# Substitutions in a minibinder against PTS sugar transporter subunit IIB

Target, PTS sugar transporter subunit IIB: MIKLVRLDYRLLHGQVVFAWTGYVGAQRIIIVDDEAASDELKKTALSLSKPVGVRLNIFSLETTLAKMPKVETLNENIMMIFGNTKTLRAFCEAYPKIKEINYGAQANREGTKQYASSIFLTESEVEDTHCLFNMGIKLNVQQTPSHKSETLAL

Starting binder: QEYLSQFSEEELEVLKKFLKLLLKVLKAGENGSDEDLEEVFEFKQEHPDLAQRFFDVLEEMAEEDEEDELFDEDGQSPIRRRILRFYREYLRRQ

Computed backbone of the complex, before any changes:
Amino acid sequence: MIKLVRLDYRLLHGQVVFAWTGYVGAQRIIIVDDEAASDELKKTALSLSKPVGVRLNIFSLETTLAKMPKVETLNENIMMIFGNTKTLRAFCEAYPKIKEINYGAQANREGTKQYASSIFLTESEVEDTHCLFNMGIKLNVQQTPSHKSETLAL
Amino acid sequence: QEYLSQFSEEELEVLKKFLKLLLKVLKAGENGSDEDLEEVFEFKQEHPDLAQRFFDVLEEMAEEDEEDELFDEDGQSPIRRRILRFYREYLRRQ
Repeated sequence: MIKLVRLDYRLLHGQVVFAWTGYVGAQRIIIVDDEAASDELKKTALSLSKPVGVRLNIFSLETTLAKMPKVETLNENIMMIFGNTKTLRAFCEAYPKIKEINYGAQANREGTKQYASSIFLTESEVEDTHCLFNMGIKLNVQQTPSHKSETLAL
Repeated sequence: QEYLSQFSEEELEVLKKFLKLLLKVLKAGENGSDEDLEEVFEFKQEHPDLAQRFFDVLEEMAEEDEEDELFDEDGQSPIRRRILRFYREYLRRQ
């Protein structure tokens, strides 16, 4: 059962990921990121960073969508992590069963504006976010389970 | 607890350098330089307990991959198996 869908450009950020995996009782983490899935060094580094006793998969968007029927059969608590809004939007468009998304972190980069304490978005990322809202998905900003949820200032 | 939590911050910096070196050697394959191979052997000689603990972690991760219902080579790194094969061959030479 998918317990959390999180947007975080860091993918597996140590202390934050530990807090979320403990909070949701996650037995599996699925990272959905085309760049990470094609980068053997990055996959190895991420695998070394995962919580012990938690399974980790690092899939492209295409592989993730193909695996979703099998994912649905698993009797596991599952956490999904997306590194960018483009991939997240495309996933939700093709797999319209997601009802809530945690916006964890998006870095301040060229062309970004701040929309929450940990969330900096470009204009195109704001458009992706509006598409998610228009699908009826609840979006919350929460870095750790102990933080109060924020709303995006869109 | 994460795999890396058994290592101090100082040990993690050493392992980061070692991992980069191992991946460089494995990516180069038969075209790798003797200098890079020598550096790998020097690391193991200088940090034998740390290297052993690191390879034990890689072995455990490989065992988890074998049992994964979602196993797919795209989701798991084939480099991990190549690192383990290299390490096992190194042990055989000892």

All structures and binding outcomes described here are computed predictions, and none has been measured.

Trial 1. With E to I at position 2, M to A at position 61 and D to E at position 68, the binder's predicted interface is worse than that of its parent, the starting design. In the parent, binder E2 rests on target F18, and binder M61 on target S47 and L48. Binder D68 forms a salt bridge with target R28, touches target R55 and hydrogen-bonds to target N57. The variant cannot be placed reliably, so the loss cannot be traced to one substitution. The parent is kept.

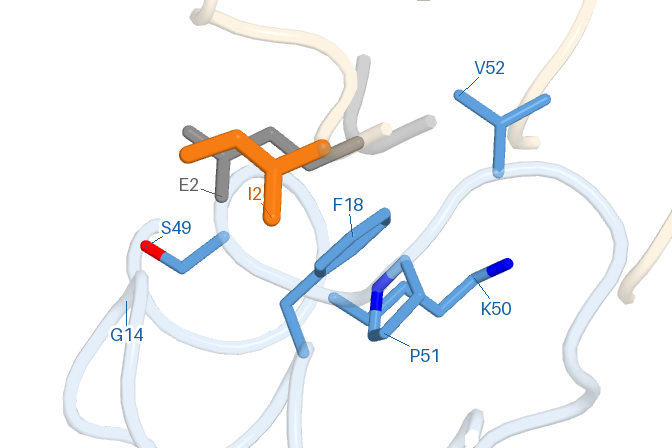
E to I at position 2 near target F18, S49 and V52, with the old side chain gray, the new one orange and target residues blue. Throughout, dashed lines are the polar contacts of just the one model drawn; only those that persist from model to model count as bonds in the text.

Trial 2. Given L to A at position 4, L to I at position 70 and F to A at position 71, the binder is predicted to bind more strongly. Binder A4 gives up target S49 but stays against target L48, and binder Y3 and A4 both gain backbone hydrogen bonds to that leucine. A smaller side chain may let the backbones approach. Binder I70 loses target V71 but keeps target R28, N57, F59, K70 and L74, while the backbones of binder I70 and A71 now hydrogen-bond to target K67. No substitution is isolated, and all three are carried forward.

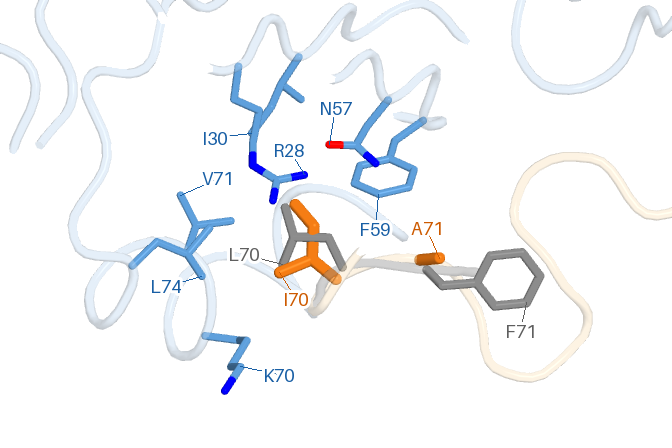
L to I at position 70 and F to A at position 71, near target R28, F59 and L74.

Trial 3. For E to Q at position 2, E to D at position 67 and I to G at position 70, predicted binding is far worse than the parent's. No dependable complex emerges. Glycine removes a side chain that nestles among several target residues, plausibly a greater cost than altering binder E2, beside target F18 and S49, or binder E67, which only grazes target R55. The parent stands.

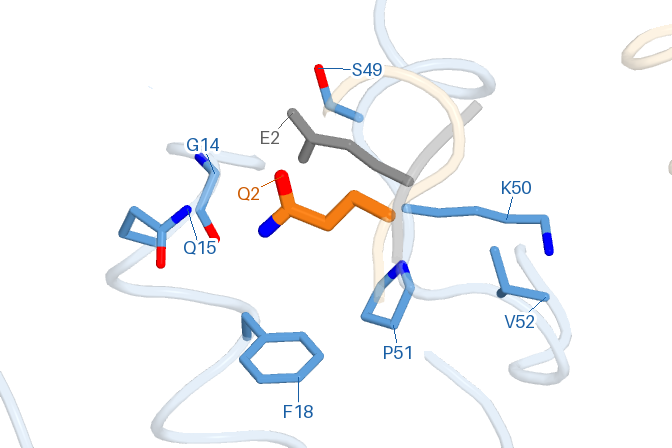
E to Q at position 2, near target F18, S49 and K50.

Trial 4. Modeling suggests that with E to Y at position 2, F to M at position 7 and I to R at position 79, the binder loses affinity. In the parent, binder F7 hardly reaches target L48, and I79, in the binder's fourth helix, lies against target E40. Arginine might seem a good partner for that glutamate, but the variant's placement is too uncertain to show any pairing. The substitutions are dropped.

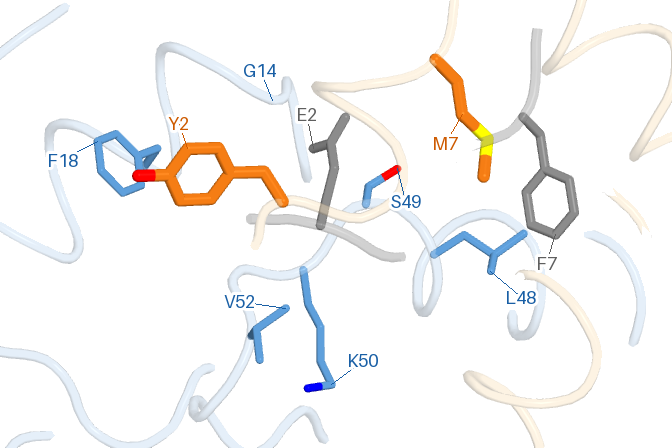
E to Y at position 2 and F to M at position 7, near target F18, L48 and S49.

Trial 5. R to M at position 80 does essentially nothing to predicted binding. Binder R80, in the fourth helix, hydrogen-bonds to target S47, whereas methionine only brushes it. The bond appears dispensable, or is offset by new packing elsewhere against target L41 and K50. Arginine is retained.

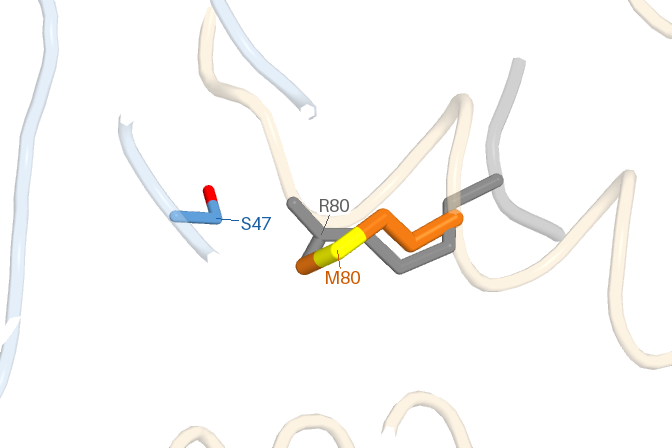
R to M at position 80, beside target S47.

Trial 6. With Q to R at position 1, A to V at position 4 and I to E at position 70, engagement with the target is expected to fade sharply. In the parent, binder Q1 and A4 pair their backbones with target V52 and L48. The variant has no trustworthy placement, but branched valine could hinder this pairing, and glutamate would bring a charge to nonpolar target F59 and L74. The parent is kept.

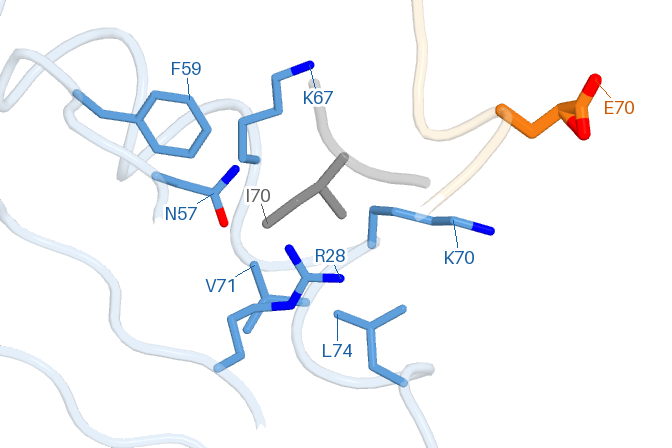
I to E at position 70, overlaid on the parent's pose near target R28, F59 and L74.

Trial 7. After E to Y at position 2, I to G at position 70 and I to H at position 79, the predicted interface is far worse than the parent's. The replaced side chains had touched target F18, F59 and E40, respectively, and the new contacts are unresolved. Glycine at position 70 is shared with trial 3, which again suggests a cost from lost hydrophobic packing. Nothing is carried forward.

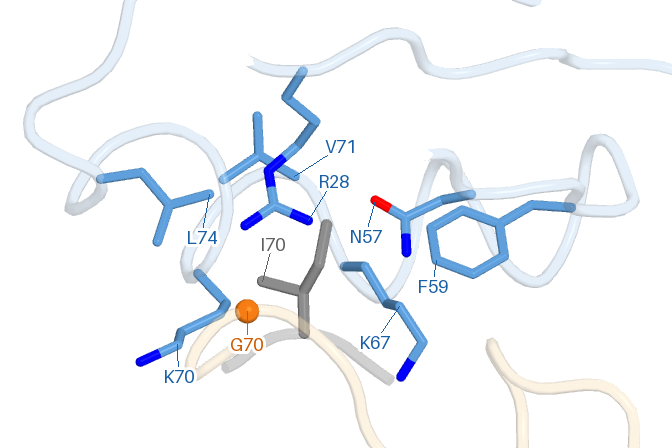
I to G at position 70, near target N57, F59 and L74.

Trial 8. Given D to T at position 72, the binder is predicted to bind about as strongly as before. Both side chains merely skim target F59, T63 and K67, so the negative charge at this loop position seems to contribute little. The parent keeps aspartate.

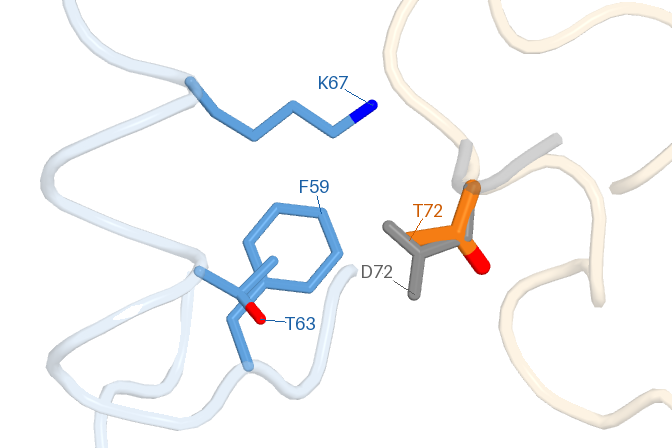
D to T at position 72, near target F59, T63 and K67.

Trial 9. For E to D at position 67, I to G at position 70 and A to E at position 71, computed binding is far worse than the parent's. Binder I70 and A71 normally hydrogen-bond to target K67 through their backbones. Besides removing packing, glycine may loosen this loop, although no reliable structure confirms it. The parent stands.

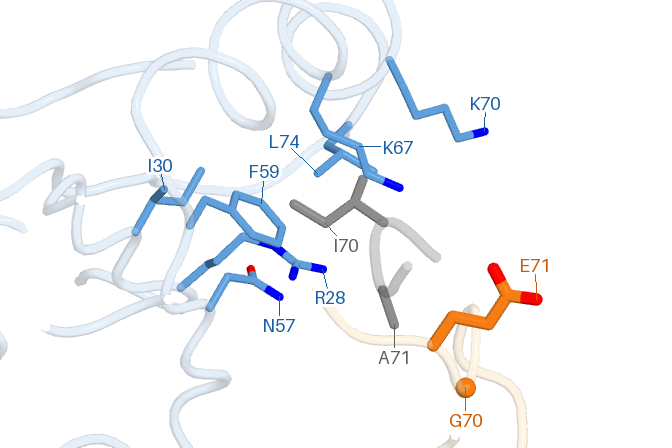
I to G at position 70 and A to E at position 71, overlaid on the parent's pose near target F59 and K67.

Trial 10. Modeling suggests that with E to G at position 2, E to D at position 69 and I to R at position 70, the binder loses much of its affinity. Binder E69 and I70 both lean on target L74 in the parent. The new arrangement is uncertain, but arginine would put a positive charge near target R28 and K70, where repulsion is plausible. The variant is set aside.

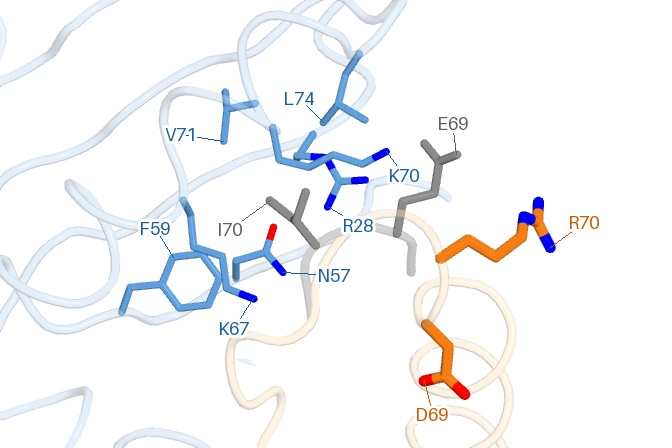
I to R at position 70 and E to D at position 69, overlaid on the parent's pose near target R28, K70 and L74.

Trial 11. Together, L to I at position 19, D to L at position 68 and A to K at position 71 greatly reduce predicted binding. In the parent, L19 of the binder's first helix sits against target L41 and T44. Leucine at position 68 cannot reproduce aspartate's salt bridge to target R28 or its hydrogen bond to target N57. This is a likely cause, though the variant yields no dependable complex. The parent is kept.

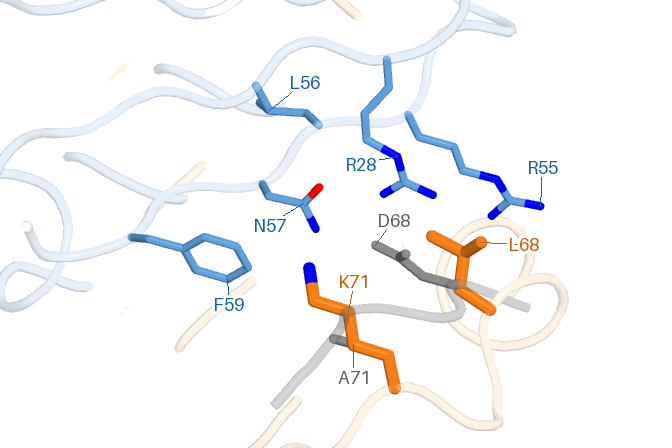
D to L at position 68 and A to K at position 71, overlaid on the parent's pose near target R28, R55 and N57.

Trial 12. With L to M at position 23, E to Y at position 69 and I to Q at position 79, modeled engagement fades sharply. The original side chains contact target L41, L74 and E40, respectively. Two branched aliphatic residues and a charge are lost at once, and without a credible placement the contacts do not reveal which matters. The substitutions are dropped.

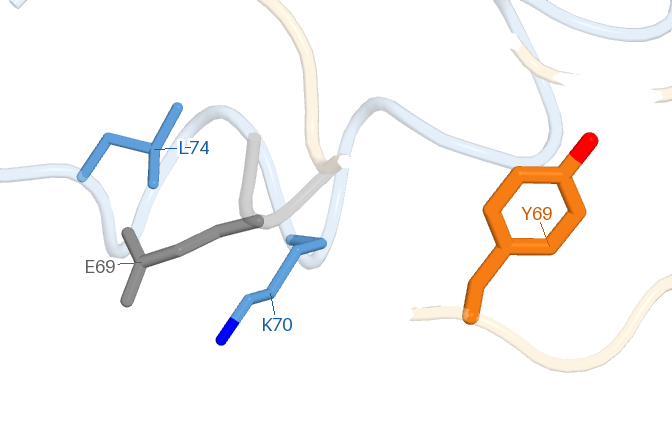
E to Y at position 69, overlaid on the parent's pose near target K70 and L74.

Trial 13. After I to Y at position 70, D to H at position 72 and Q to T at position 76, the predicted interface is far worse than the parent's. Binder Q76 had hydrogen-bonded to target N57 and the backbone of target I58. Threonine may be too short for this, and tyrosine too bulky for the space beside target F59, but the new contacts are unknown. The parent stands.

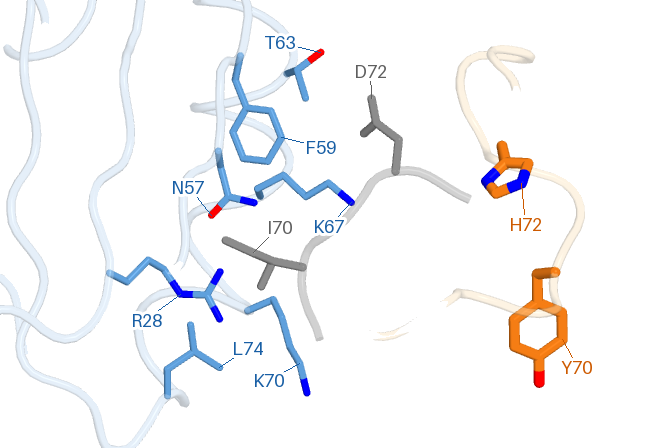
I to Y at position 70 and D to H at position 72, overlaid on the parent's pose near target F59, T63 and K67.

Trial 14. Given E to R at position 2, the binder is expected to bind about as strongly as the parent. Arginine leaves target F18, stays on target S49 and reaches target G14 and K50. Tolerance of this reversal suggests that the sign of the charge matters little here. The substitution is not adopted.

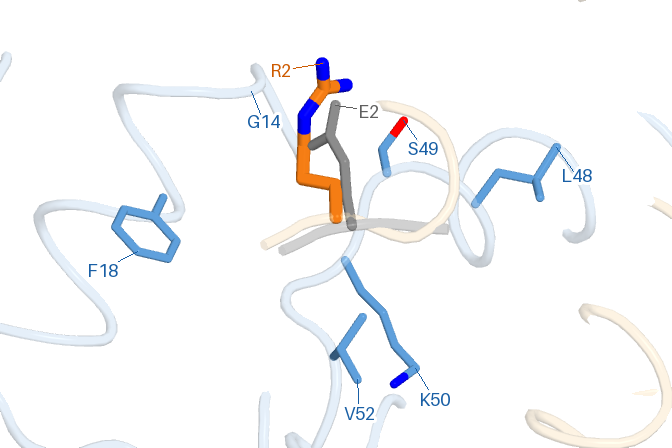
E to R at position 2, near target G14, F18, S49 and K50.

Trial 15. For E to S at position 2, predicted binding is far better than the parent's. Serine keeps the contact with target S49 and gives up target F18. No new contact explains the gain, although a small, uncharged residue may fit more easily than glutamate or arginine where the binder's N-terminus follows the target backbone. This variant becomes the parent.

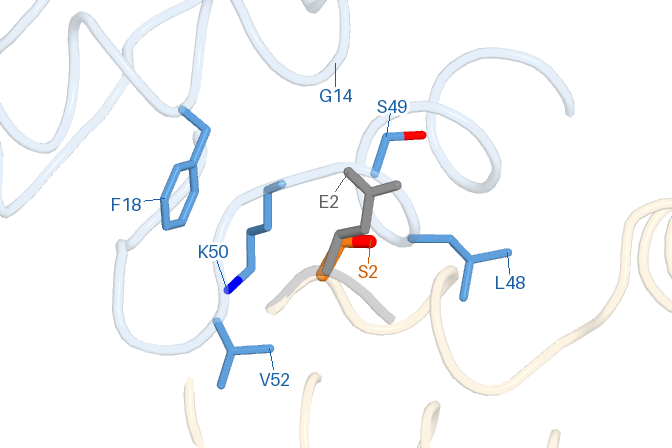
E to S at position 2, near target F18, L48 and S49.

Trial 16. Modeling suggests that with E to G at position 67, I to L at position 70 and P to E at position 78, the binder roughly retains its affinity. Binder positions 67 and 78 have little or no target contact before or after. Binder L70 reaches only target R28 and N57, and several hydrogen bonds disappear, perhaps balanced by gains that include a salt bridge from binder E69 to target K70. The parent is kept.

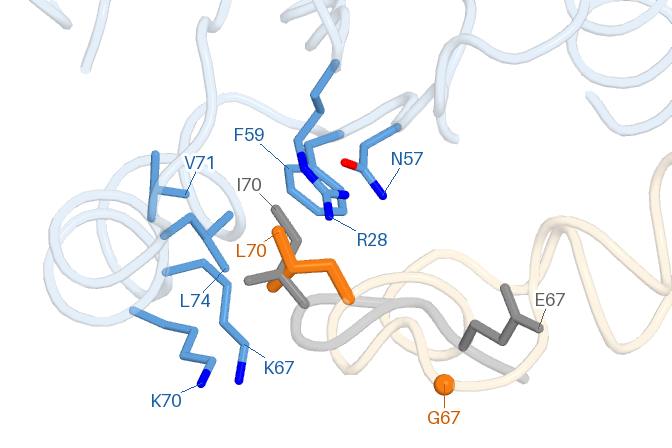
I to L at position 70 and E to G at position 67, near target R28, N57 and K70.

Trial 17. With K to E at position 16, F to I at position 55 and I to L at position 70, predicted engagement strengthens. Binder L70 keeps all of isoleucine's contacts and adds target V71. Binder E69 gains a salt bridge to target K70, despite nearing the like charge of target E76. Binder position 16 eases away from target L41, and position 55 makes no lasting contact in either form. Fuller packing by leucine may help, but it brought no net gain in trial 16 and cannot take sole credit. All three substitutions are carried forward.

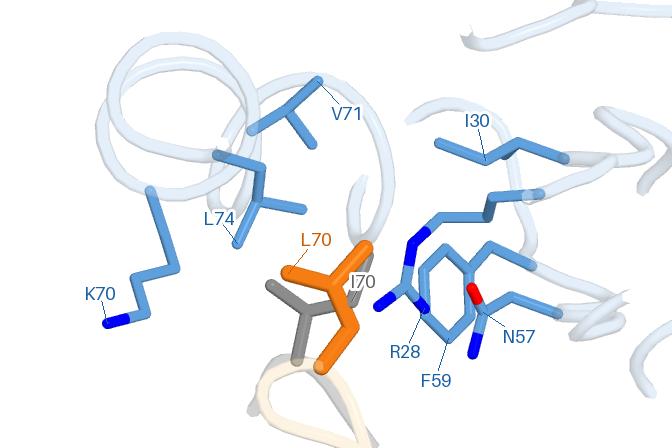
I to L at position 70, near target F59, K70, V71 and L74.

The best design, from trial 17, is predicted to bind far better than the starting binder: QSYASQFSEEELEVLEKFLKLLLKVLKAGENGSDEDLEEVFEFKQEHPDLAQRFIDVLEEMAEEDEEDELADEDGQSPIRRRILRFYREYLRRQ

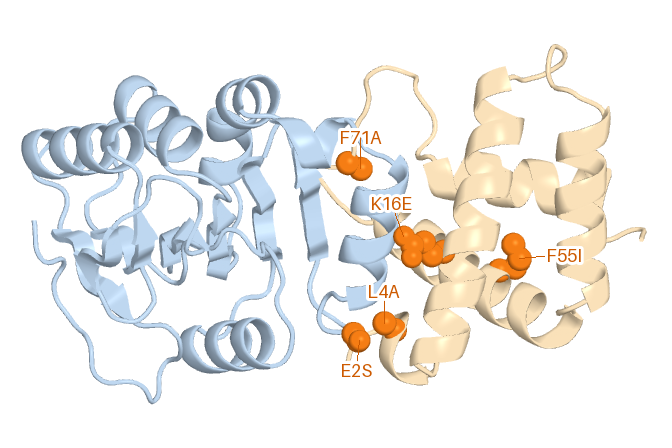
The final complex, with the target pale blue, the binder pale orange and side chains that differ from the start as orange spheres.

The predictions favor a binder whose N-terminus hydrogen-bonds to the backbone of target L48 and V52, with small side chains at binder positions 2 and 4. Serine at position 2 is the only substitution predicted to help on its own, while alanine at position 4 arrived with others. They also favor leucine or isoleucine at binder position 70, against target F59 and L74, preceded by acidic binder D68 and E69 to pair with target R28 and K70.

From the binder's helices, nonpolar L19, L23, M61 and I79 cover the target helix spanning E40 to L48, and binder E64 pairs with target K50, though none was tested alone. Binder positions 72 and 80 appear more tolerant. The predictions argue against glycine, charged residues or tyrosine at position 70, and against replacing binder D68 or I79, with the caution that each of these changes was tried only alongside others.